An aspartate projects from a helical face of a Gluconacetobacter histidine kinase, an acidic side chain with valine and leucine close beside it. Around it lies the site studied here, and the binder is a nanobody. Structures and effects on binding alike are computed with a model, not measured.

The target, which may be a single domain of the kinase: MTDKTESNDAESSAGAHRTRRVLHDVRGLLSPAVLMADKLTTHPDPQVRDAAECILNAVEQAVGRLKDLVPQPEPG

The starting nanobody: QVQLVESGGGSVQAGGSLRLSCAASGSISGFIVMGWYRQAPGKQRELVAAIDDNGNTDYADFVKGRFTISRDNAKNTVYLQMNSLKPEDTAVYYCKAYKLFELPDSSESRYWGQGTQVTVSS

Here is the predicted structure of the unmutated complex.
Amino acid sequence: MTDKTESNDAESSAGAHRTRRVLHDVRGLLSPAVLMADKLTTHPDPQVRDAAECILNAVEQAVGRLKDLVPQPEPG
Amino acid sequence: QVQLVESGGGSVQAGGSLRLSCAASGSISGFIVMGWYRQAPGKQRELVAAIDDNGNTDYADFVKGRFTISRDNAKNTVYLQMNSLKPEDTAVYYCKAYKLFELPDSSESRYWGQGTQVTVSS
Repeated sequence: MTDKTESNDAESSAGAHRTRRVLHDVRGLLSPAVLMADKLTTHPDPQVRDAAECILNAVEQAVGRLKDLVPQPEPG
Repeated sequence: QVQLVESGGGSVQAGGSLRLSCAASGSISGFIVMGWYRQAPGKQRELVAAIDDNGNTDYADFVKGRFTISRDNAKNTVYLQMNSLKPEDTAVYYCKAYKLFELPDSSESRYWGQGTQVTVSS
């Protein structure tokens, strides 16, 4: 039984750092778009409101799926 | 569990001021947009002001100039300074926050507070 845990952990940790950096950058790029779309969710025109909600839902789901790529640290 | 807790509501005379606060319990970071909405009886909920994590702000046309939104980035706390209050500002004010950084077993990206009543008398 060979111990390969050290090599996999280091490679996995480096990949996790890159993925967290990309997700951070994506979040920063999306921040002003979310701010503007959120404003439109109370627009007087219901077609504008519906479009704004569609955009926000899509952004939320897309980023939520990207988070699946980031390993979570063990609690405690 | 993350909860948004509003405080600072109450009753004032027209022309008066109030300062609303909203803090996230549980100290979870990652909120990219925080803001305030209001809803008067029989009316639709409407944006009052919002602020992103870079300090960009957005105000509804009806409150521009009278209200100021700010946030303490380290504490996930947003404030609304409300000056020159008018009776038409009477409403329940709700804190809202966006978090675009969710785990698969947590599906929530939008958080709402329970609301705080603001009443402005003539």

Residues are numbered sequentially along each chain, without an antibody numbering scheme. The aspartate is the target's Asp38, and at the outset the binder's Tyr37, Lys96 and Tyr98 converge on it. The binder's CDR1 rests against target Arg27, Val34 and Leu35, while CDR2 meets target Ser31, Leu35 and Lys39. CDR3 extends across a second helical stretch of the target, from Glu53 to Lys67. Each step edits the best design so far and is compared with it, and edit names always refer to the binder.

The first step, Leu100Ile/Phe101Met, is predicted to bind more weakly. In CDR3, Leu100 lies against target Val59, Glu60 and Val63, and Phe101 against target Leu23, Arg27 and Lys67. The replacements are still hydrophobic, but isoleucine branches closer to the backbone and methionine trades a flat ring for a flexible chain. Shape may therefore matter here, although the model cannot place the variant with confidence and neither edit can be singled out. The starting design stays.

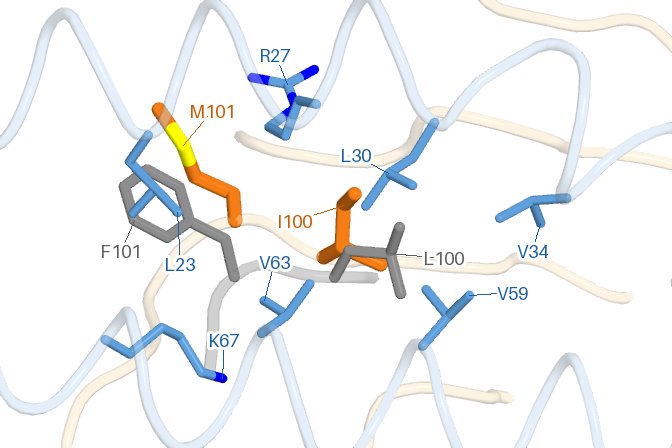
Leu100Ile/Phe101Met near target Leu23, Arg27, Val59, Val63 and Lys67, with old side chains in gray, new ones in orange and target residues in blue. The close-ups each come from a single predicted structure, whose polar contacts are dashed; the text follows the consensus of the predictions, so the two can differ.

Arg110Tyr is expected to hurt. This CDR3 arginine forms salt bridges with target Glu53 and Glu60, hydrogen bonds to target Asn57 and leans on target Leu56. The tyrosine variant has no reliable pose, but a neutral ring cannot make salt bridges, so the likely cost is the loss of positive charge facing an acidic patch. Arginine is kept.

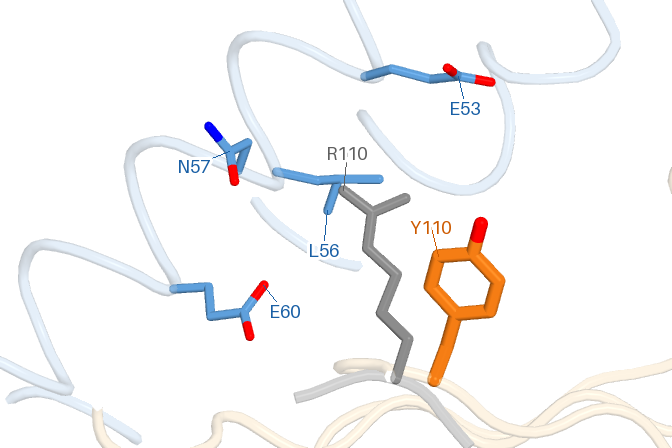
Arg110Tyr beside target Glu53, Leu56, Asn57 and Glu60.

With Asp52Gly/Tyr59Asn, the nanobody is less likely to bind, by the model. Both positions are in CDR2, where Asp52 hydrogen bonds to target Ser31 and Tyr59 has no consistent contact with the target. Glycine removes the bonding side chain and loosens the backbone, which makes it a plausible cause. However, the variant's placement is uncertain, and Tyr59 could matter to the nanobody's own structure. Neither edit is retained.

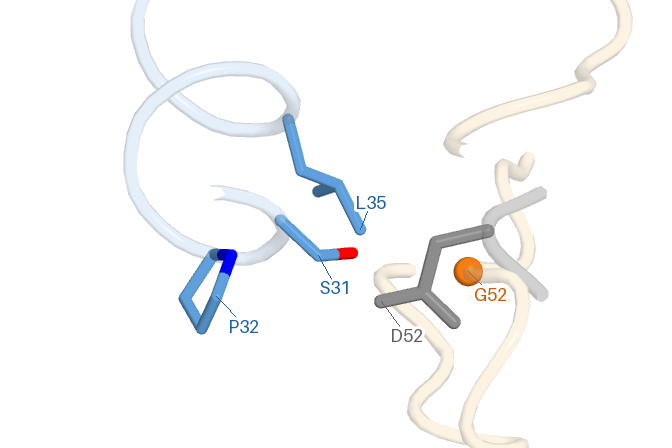
Asp52Gly next to target Ser31, Pro32 and Leu35.

Pro104His/Arg110Tyr comes next and is predicted to weaken binding. Pro104, in CDR3, makes no lasting contact with the target, while the edit at 110 again removes the charge that pairs with the target's glutamates. No trustworthy pose emerges. The tyrosine is unfavorable on its own, and the histidine evidently does not rescue it, so the pair is dropped.

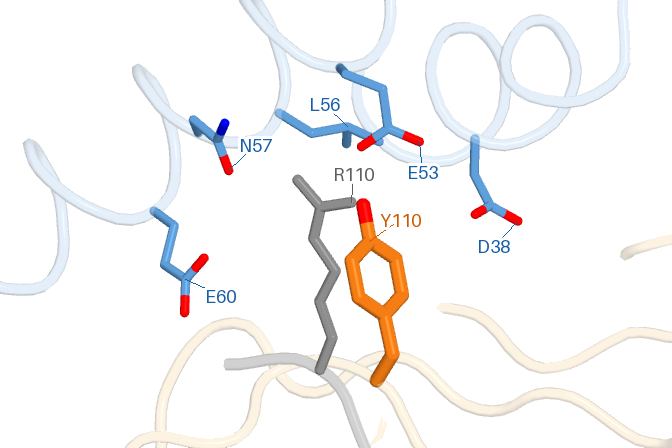
Arg110Tyr with target Asp38, Glu53, Leu56, Asn57 and Glu60.

Val33Tyr leaves predicted binding about the same. The CDR1 valine sits against target Val34 and Leu35. Tyrosine keeps Leu35, gives up Val34 and reaches Asp38 with a hydrogen bond. Elsewhere, binder Asp53 gains a salt bridge to target Arg27, but binder Asp52 loses its bond to target Ser31 and binder Asp58 leaves target Leu35. The gains and losses appear to cancel, and valine stays.

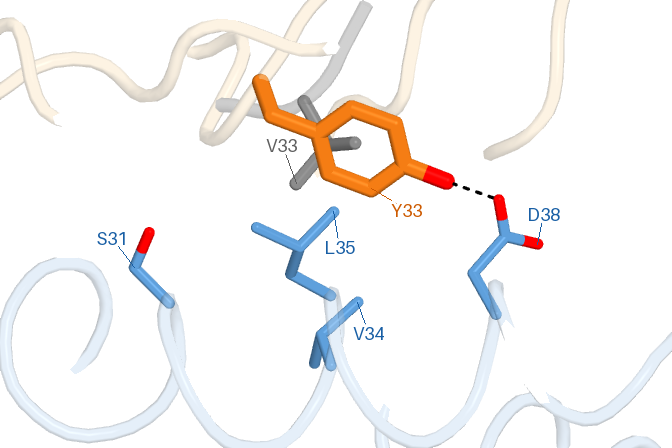
Val33Tyr among target Ser31, Val34, Leu35 and Asp38.

For Tyr98Ile, the model finds binding about as likely as before. Tyr98, in CDR3, touches target Val34, Asp38 and Leu56 and hydrogen bonds to Asp38. The shorter, nonpolar isoleucine still meets Val34 and Asp38 but loses both the bond and the reach to Leu56. This suggests that the tyrosine's hydroxyl adds little on balance. With no gain, the edit is not adopted.

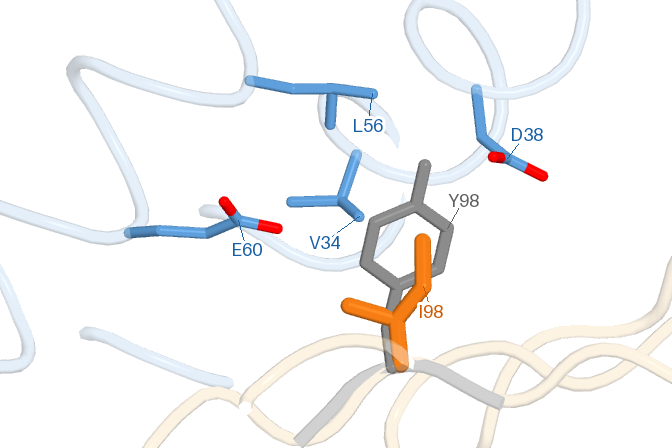
Tyr98Ile facing target Val34, Asp38, Leu56 and Glu60.

The step Ile32Leu/Tyr98Lys is expected to hurt binding. Ile32, in CDR1, rests on target Arg27 and Val34, and leucine offers the same bulk in a different shape. Lysine at 98 could in principle pair with target Asp38, but there is no dependable pose to show whether it does. Either edit could be responsible, and both are set aside.

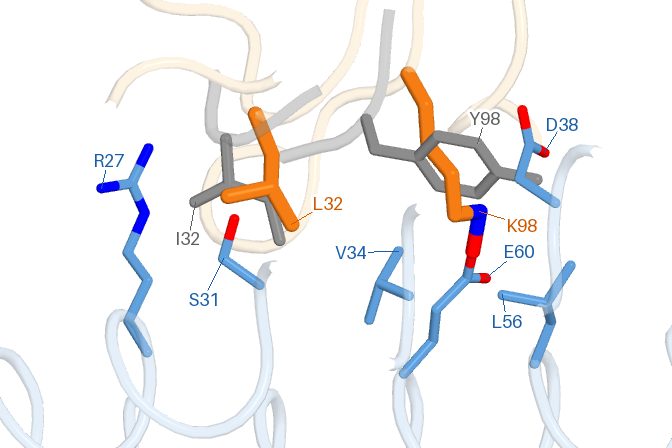
Ile32Leu/Tyr98Lys near target Arg27, Ser31, Val34, Asp38 and Leu56.

Val33Ile/Leu103Ile/Arg110Tyr is predicted to bind far more weakly. It enlarges the side chain facing target Val34 and Leu35, reshapes the CDR3 leucine that touches target Gln72, and removes the arginine's salt bridges. The model settles on no convincing arrangement. The drop is larger than with Arg110Tyr alone, which hints that one or both isoleucines add a cost. The starting design remains the best design so far.

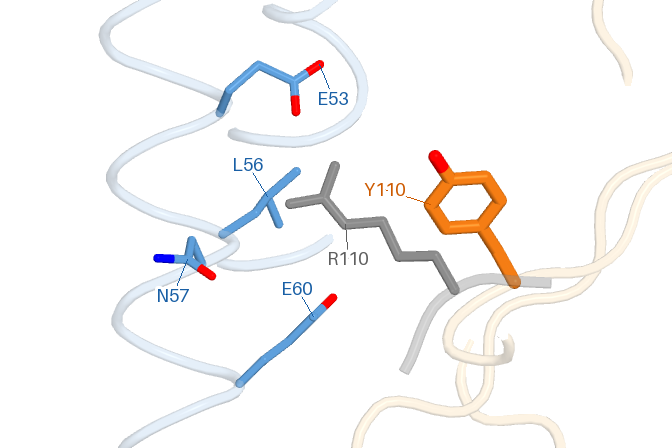
Arg110Tyr opposite target Glu53, Leu56, Asn57 and Glu60.

By the model, Ile32Thr/Asp52Thr/Tyr98Gly makes binding less likely. Threonine at 32 offers less nonpolar surface to target Arg27 and Val34, threonine at 52 replaces the carboxylate that bonds to target Ser31, and glycine at 98 leaves no side chain to meet target Asp38. All three CDRs change at once and the resulting pose is unreliable, so the loss cannot be apportioned. The variant is discarded.

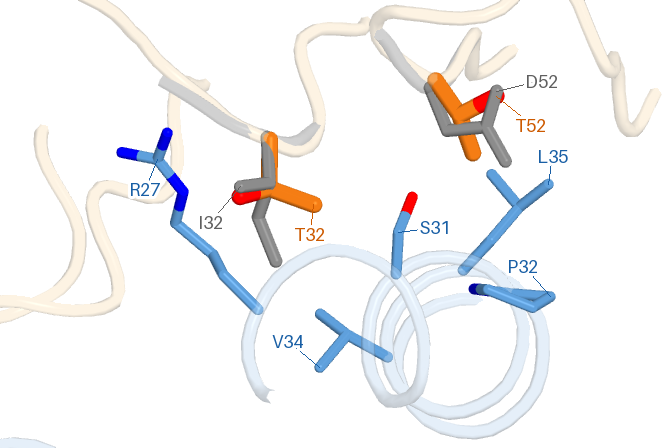
Ile32Thr and Asp52Thr near target Arg27, Ser31, Val34 and Leu35, with the variant laid onto the earlier design's pose.

Tyr98Arg is predicted to bind more tightly. Arginine keeps the contacts with target Asp38 and Leu56, lets go of Val34, and replaces the hydrogen bond to Asp38 with a salt bridge. Binder Lys96 gains a hydrogen bond to target Thr41, and binder Asp53 a salt bridge to target Arg27. Meanwhile binder Tyr37 loses its bond to the Asp38 side chain, and binder Asp58 and Ser109 ease away from target Leu35 and Glu60. The arginine's reach and broad charged tip probably suit the aspartate, though the earlier lysine variant cautions against assuming that any positive charge will do. This becomes the best design so far.

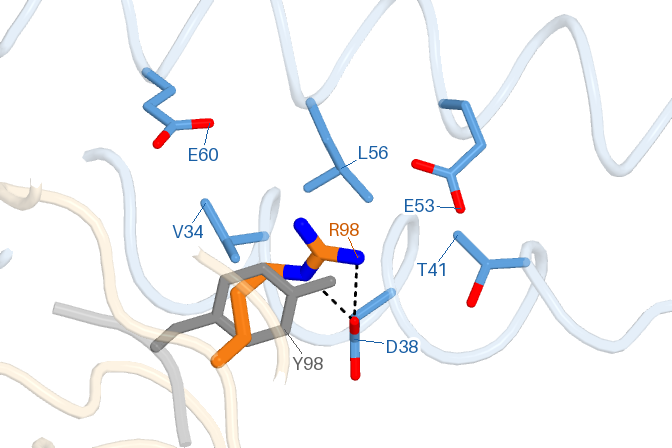
Tyr98Arg with target Val34, Asp38, Thr41, Glu53 and Leu56.

On this background, Asp52Ala/Leu103Ile is expected to hurt greatly. Asp52 now bonds to target Ser31 and lies against Ser31 and Leu35, whereas alanine keeps only Leu35. Position 103 has no steady contact before or after. Neighboring contacts go too: binder Gly30 and Ile32 lose target Arg27, and binder Asn54 loses its hydrogen bond to the backbone of target Gly28. A new salt bridge from binder Arg98 to target Glu53 does not compensate. The contacts point toward position 52, though an indirect effect of the isoleucine remains possible. Both edits are rejected.

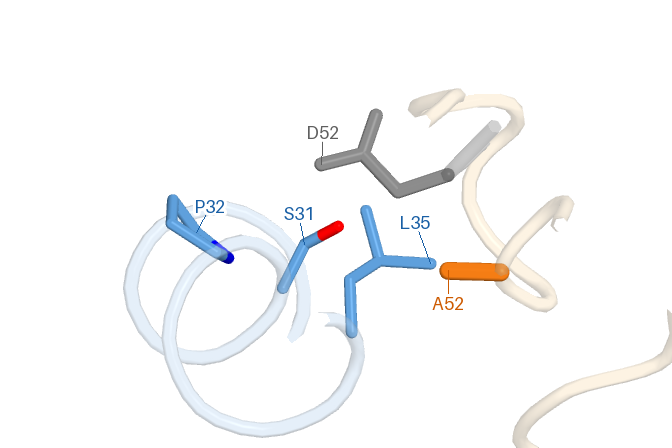
Asp52Ala beside target Ser31, Pro32 and Leu35.

Asp52Ser, alone, gives a design predicted to bind more weakly. The shorter serine only grazes target Ser31 and Leu35, and the hydrogen bond disappears. Binder Gly30, Ile32 and Asn54 lose the same contacts as in the previous step, and binder Arg98 again picks up target Glu53. Because this edit is isolated, it suggests that Asp52 helps seat both CDR1 and CDR2 against the helix. Aspartate stays.

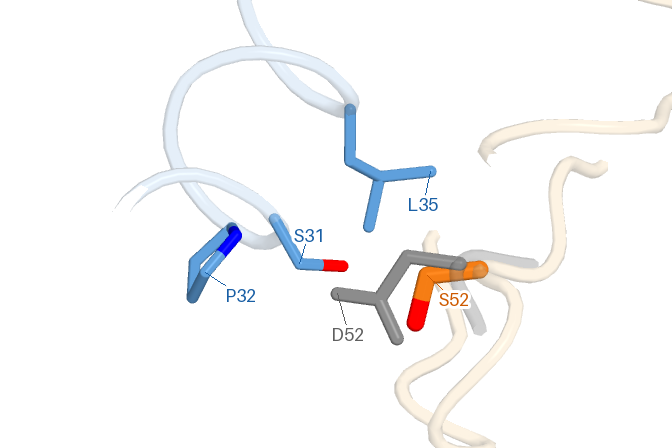
Asp52Ser at target Ser31, Pro32 and Leu35.

Binding is less likely with Lys96Tyr, according to the model. The CDR3 lysine makes a salt bridge with target Asp38 and a hydrogen bond to target Thr41. Tyrosine still touches and hydrogen bonds to Asp38, but it has no charge and misses Thr41. Binder Asp58 regains target Leu35, while binder Ile32 loses target Arg27 and binder Phe101 loses target Leu23 and a backbone bond to target Lys67. A neutral donor seems a poor substitute for the charge here, and lysine is retained.

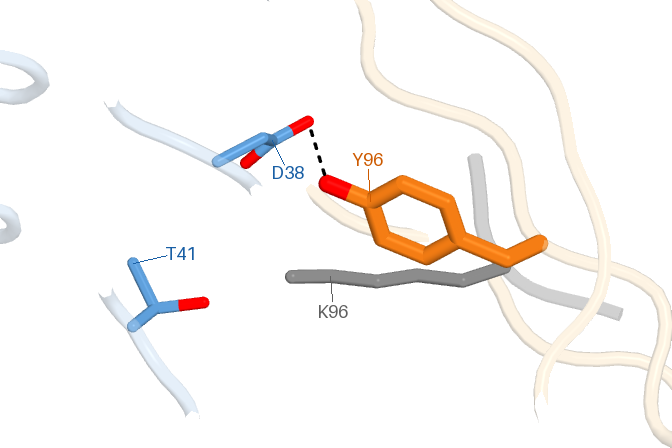
Lys96Tyr next to target Asp38 and Thr41.

The pair Asp52Thr/Leu100Ile is expected to hurt. Threonine maintains contact with target Ser31 and Leu35 but makes no hydrogen bond. Isoleucine keeps target Glu60 and Val63 and exchanges Val59 for Val34. Binder Asn54 again loses target Gly28, and binder Asp58 packs against target Leu35 instead of Lys39. The result resembles the other losses involving position 52, but the isoleucine may share the cost. Neither is carried forward.

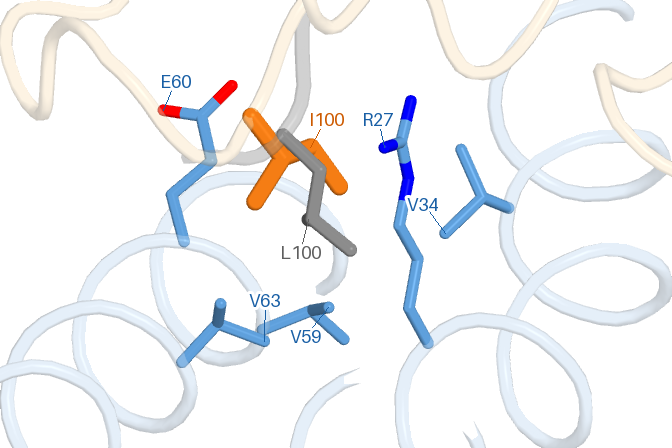
Leu100Ile among target Arg27, Val34, Val59, Glu60 and Val63.

With Glu102Pro/Ser109Thr, the prediction is tighter binding. In the best design so far, Glu102 has no steady contact and Ser109 just brushes target Glu60. Both new CDR3 residues pack against that glutamate. The loop's other contacts shift, with binder Leu100 moving from target Glu60 to Arg27 and binder Phe101 leaving target Leu23 and Arg27. Proline may stiffen the loop and removes a negative charge near an acidic patch, while threonine adds a methyl group for packing. Their shares cannot be separated, and both enter the best design so far.

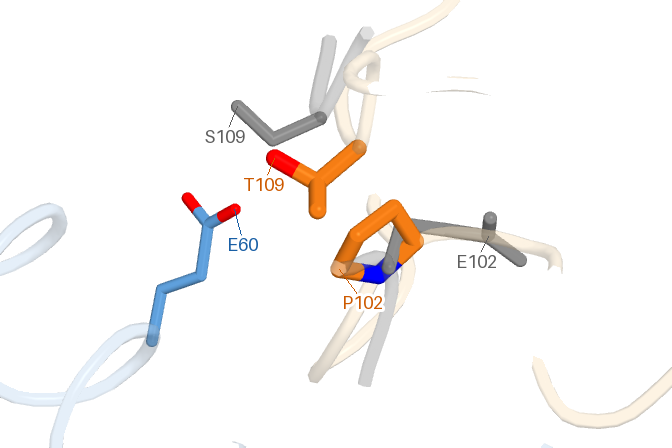
Glu102Pro/Ser109Thr around target Glu60.

Val33Ala/Asp52Ser/Pro102His is much less likely to bind, by the model. Alanine gives up the valine's packing on target Val34 and Leu35 and only skims Leu35 and Asp38. Serine does hydrogen bond to target Ser31 this time, and histidine bonds to target Glu60 through both backbone and side chain. Binder Lys96, Arg98 and Phe101 also gain contacts. Yet binder Gly30, Ile32 and Asn54 again lose their hold on target Arg27 and Gly28. Added bonds elsewhere apparently cannot offset this looser seating, though no single edit can be blamed for the whole drop. The previous design stands.

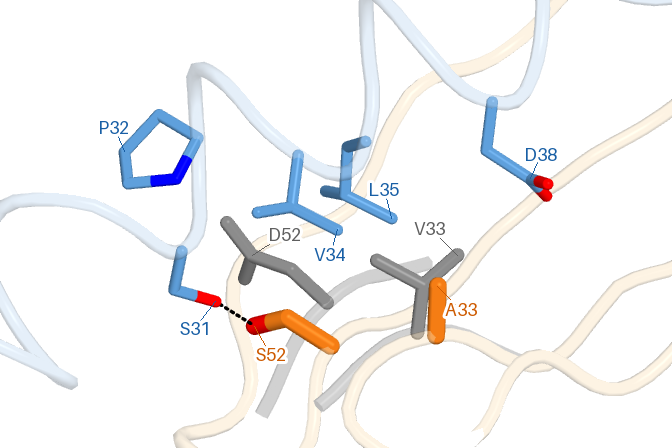
Val33Ala and Asp52Ser near target Ser31, Pro32, Val34, Leu35 and Asp38.

Thr109Val is expected to make little difference. Valine has nearly the shape of threonine, with a methyl in place of the hydroxyl. Its contact with target Glu60 is fainter, while the binder's framework Trp112 comes to rest on target Thr42. The hydroxyl seems dispensable, but nothing is gained and threonine remains.

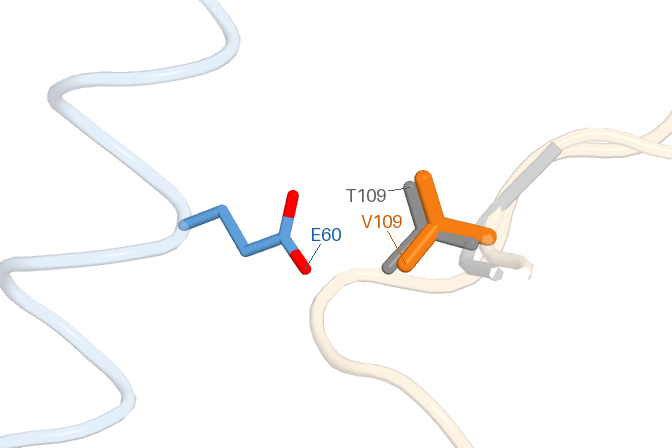
Thr109Val beside target Glu60.

Gly30Thr/Asn56Leu/Phe101Leu is predicted to bind more tightly. In CDR1, threonine preserves the glycine's backbone hydrogen bond to target Arg27 and adds a side-chain bond. In CDR2, Asn56 hardly reaches target Pro32 and Leu35, whereas leucine settles against the nonpolar ring of Pro32. In CDR3, Leu101 keeps the phenylalanine's contacts with target Val63 and Lys67 and adds Glu60. Binder Asp53 now bonds to target Ser31 through the backbone, and binder Thr109 loses target Glu60. Each edit has a plausible benefit, but none is tested alone. All three are kept.

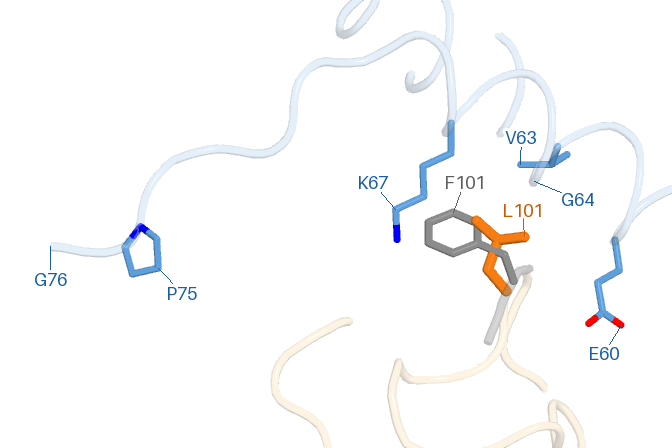
Phe101Leu near target Glu60, Val63, Gly64 and Lys67.

This is the best design overall, carrying Gly30Thr/Asn56Leu/Tyr98Arg/Phe101Leu/Glu102Pro/Ser109Thr. It is predicted to bind far more tightly than the start, and its interface is modelled with confidence.

The final sequence: QVQLVESGGGSVQAGGSLRLSCAASGSISTFIVMGWYRQAPGKQRELVAAIDDNGLTDYADFVKGRFTISRDNAKNTVYLQMNSLKPEDTAVYYCKARKLLPLPDSSETRYWGQGTQVTVSS

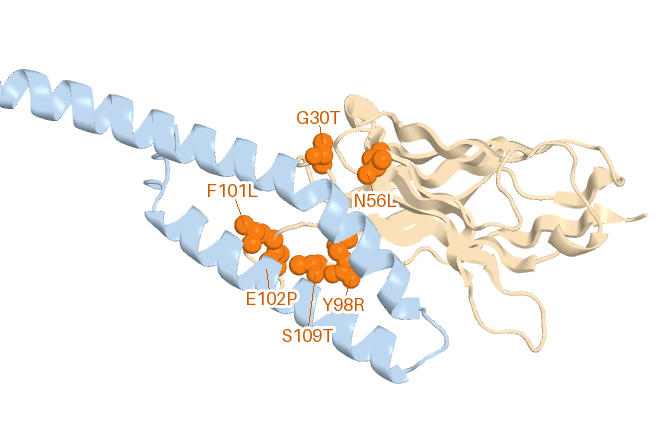
The whole final complex, with the target in pale blue, the binder in pale orange and side chains that differ from the start as orange spheres.

The predictions favor a binder that meets this target's acidic residues with positive charge: Lys96 and Arg98 at target Asp38, and Arg110 at target Glu53. They also favor aspartate at binder position 52, against target Ser31, where it appears to support the neighboring contacts with target Arg27 and Gly28. In the final model, binder Thr30 and Asp53 engage that arginine, and binder Asp58 pairs with target Lys39.

Around these polar contacts, the favored design uses moderately sized nonpolar side chains. Binder Ile32 and Val33 cover target Val34 and Leu35, binder Leu56 covers target Pro32, and binder Leu100, Leu101 and Pro102 lie across target Glu60, Val63 and Lys67. Support for these comes mostly from combined edits, so it is less specific, and position 109 accepts threonine or valine about equally. The predictions argue against tyrosine in place of the charges at 96 and 110, against small neutral residues at 52, and against adding hydrogen bonds elsewhere at the expense of the hold on target Arg27 and Gly28.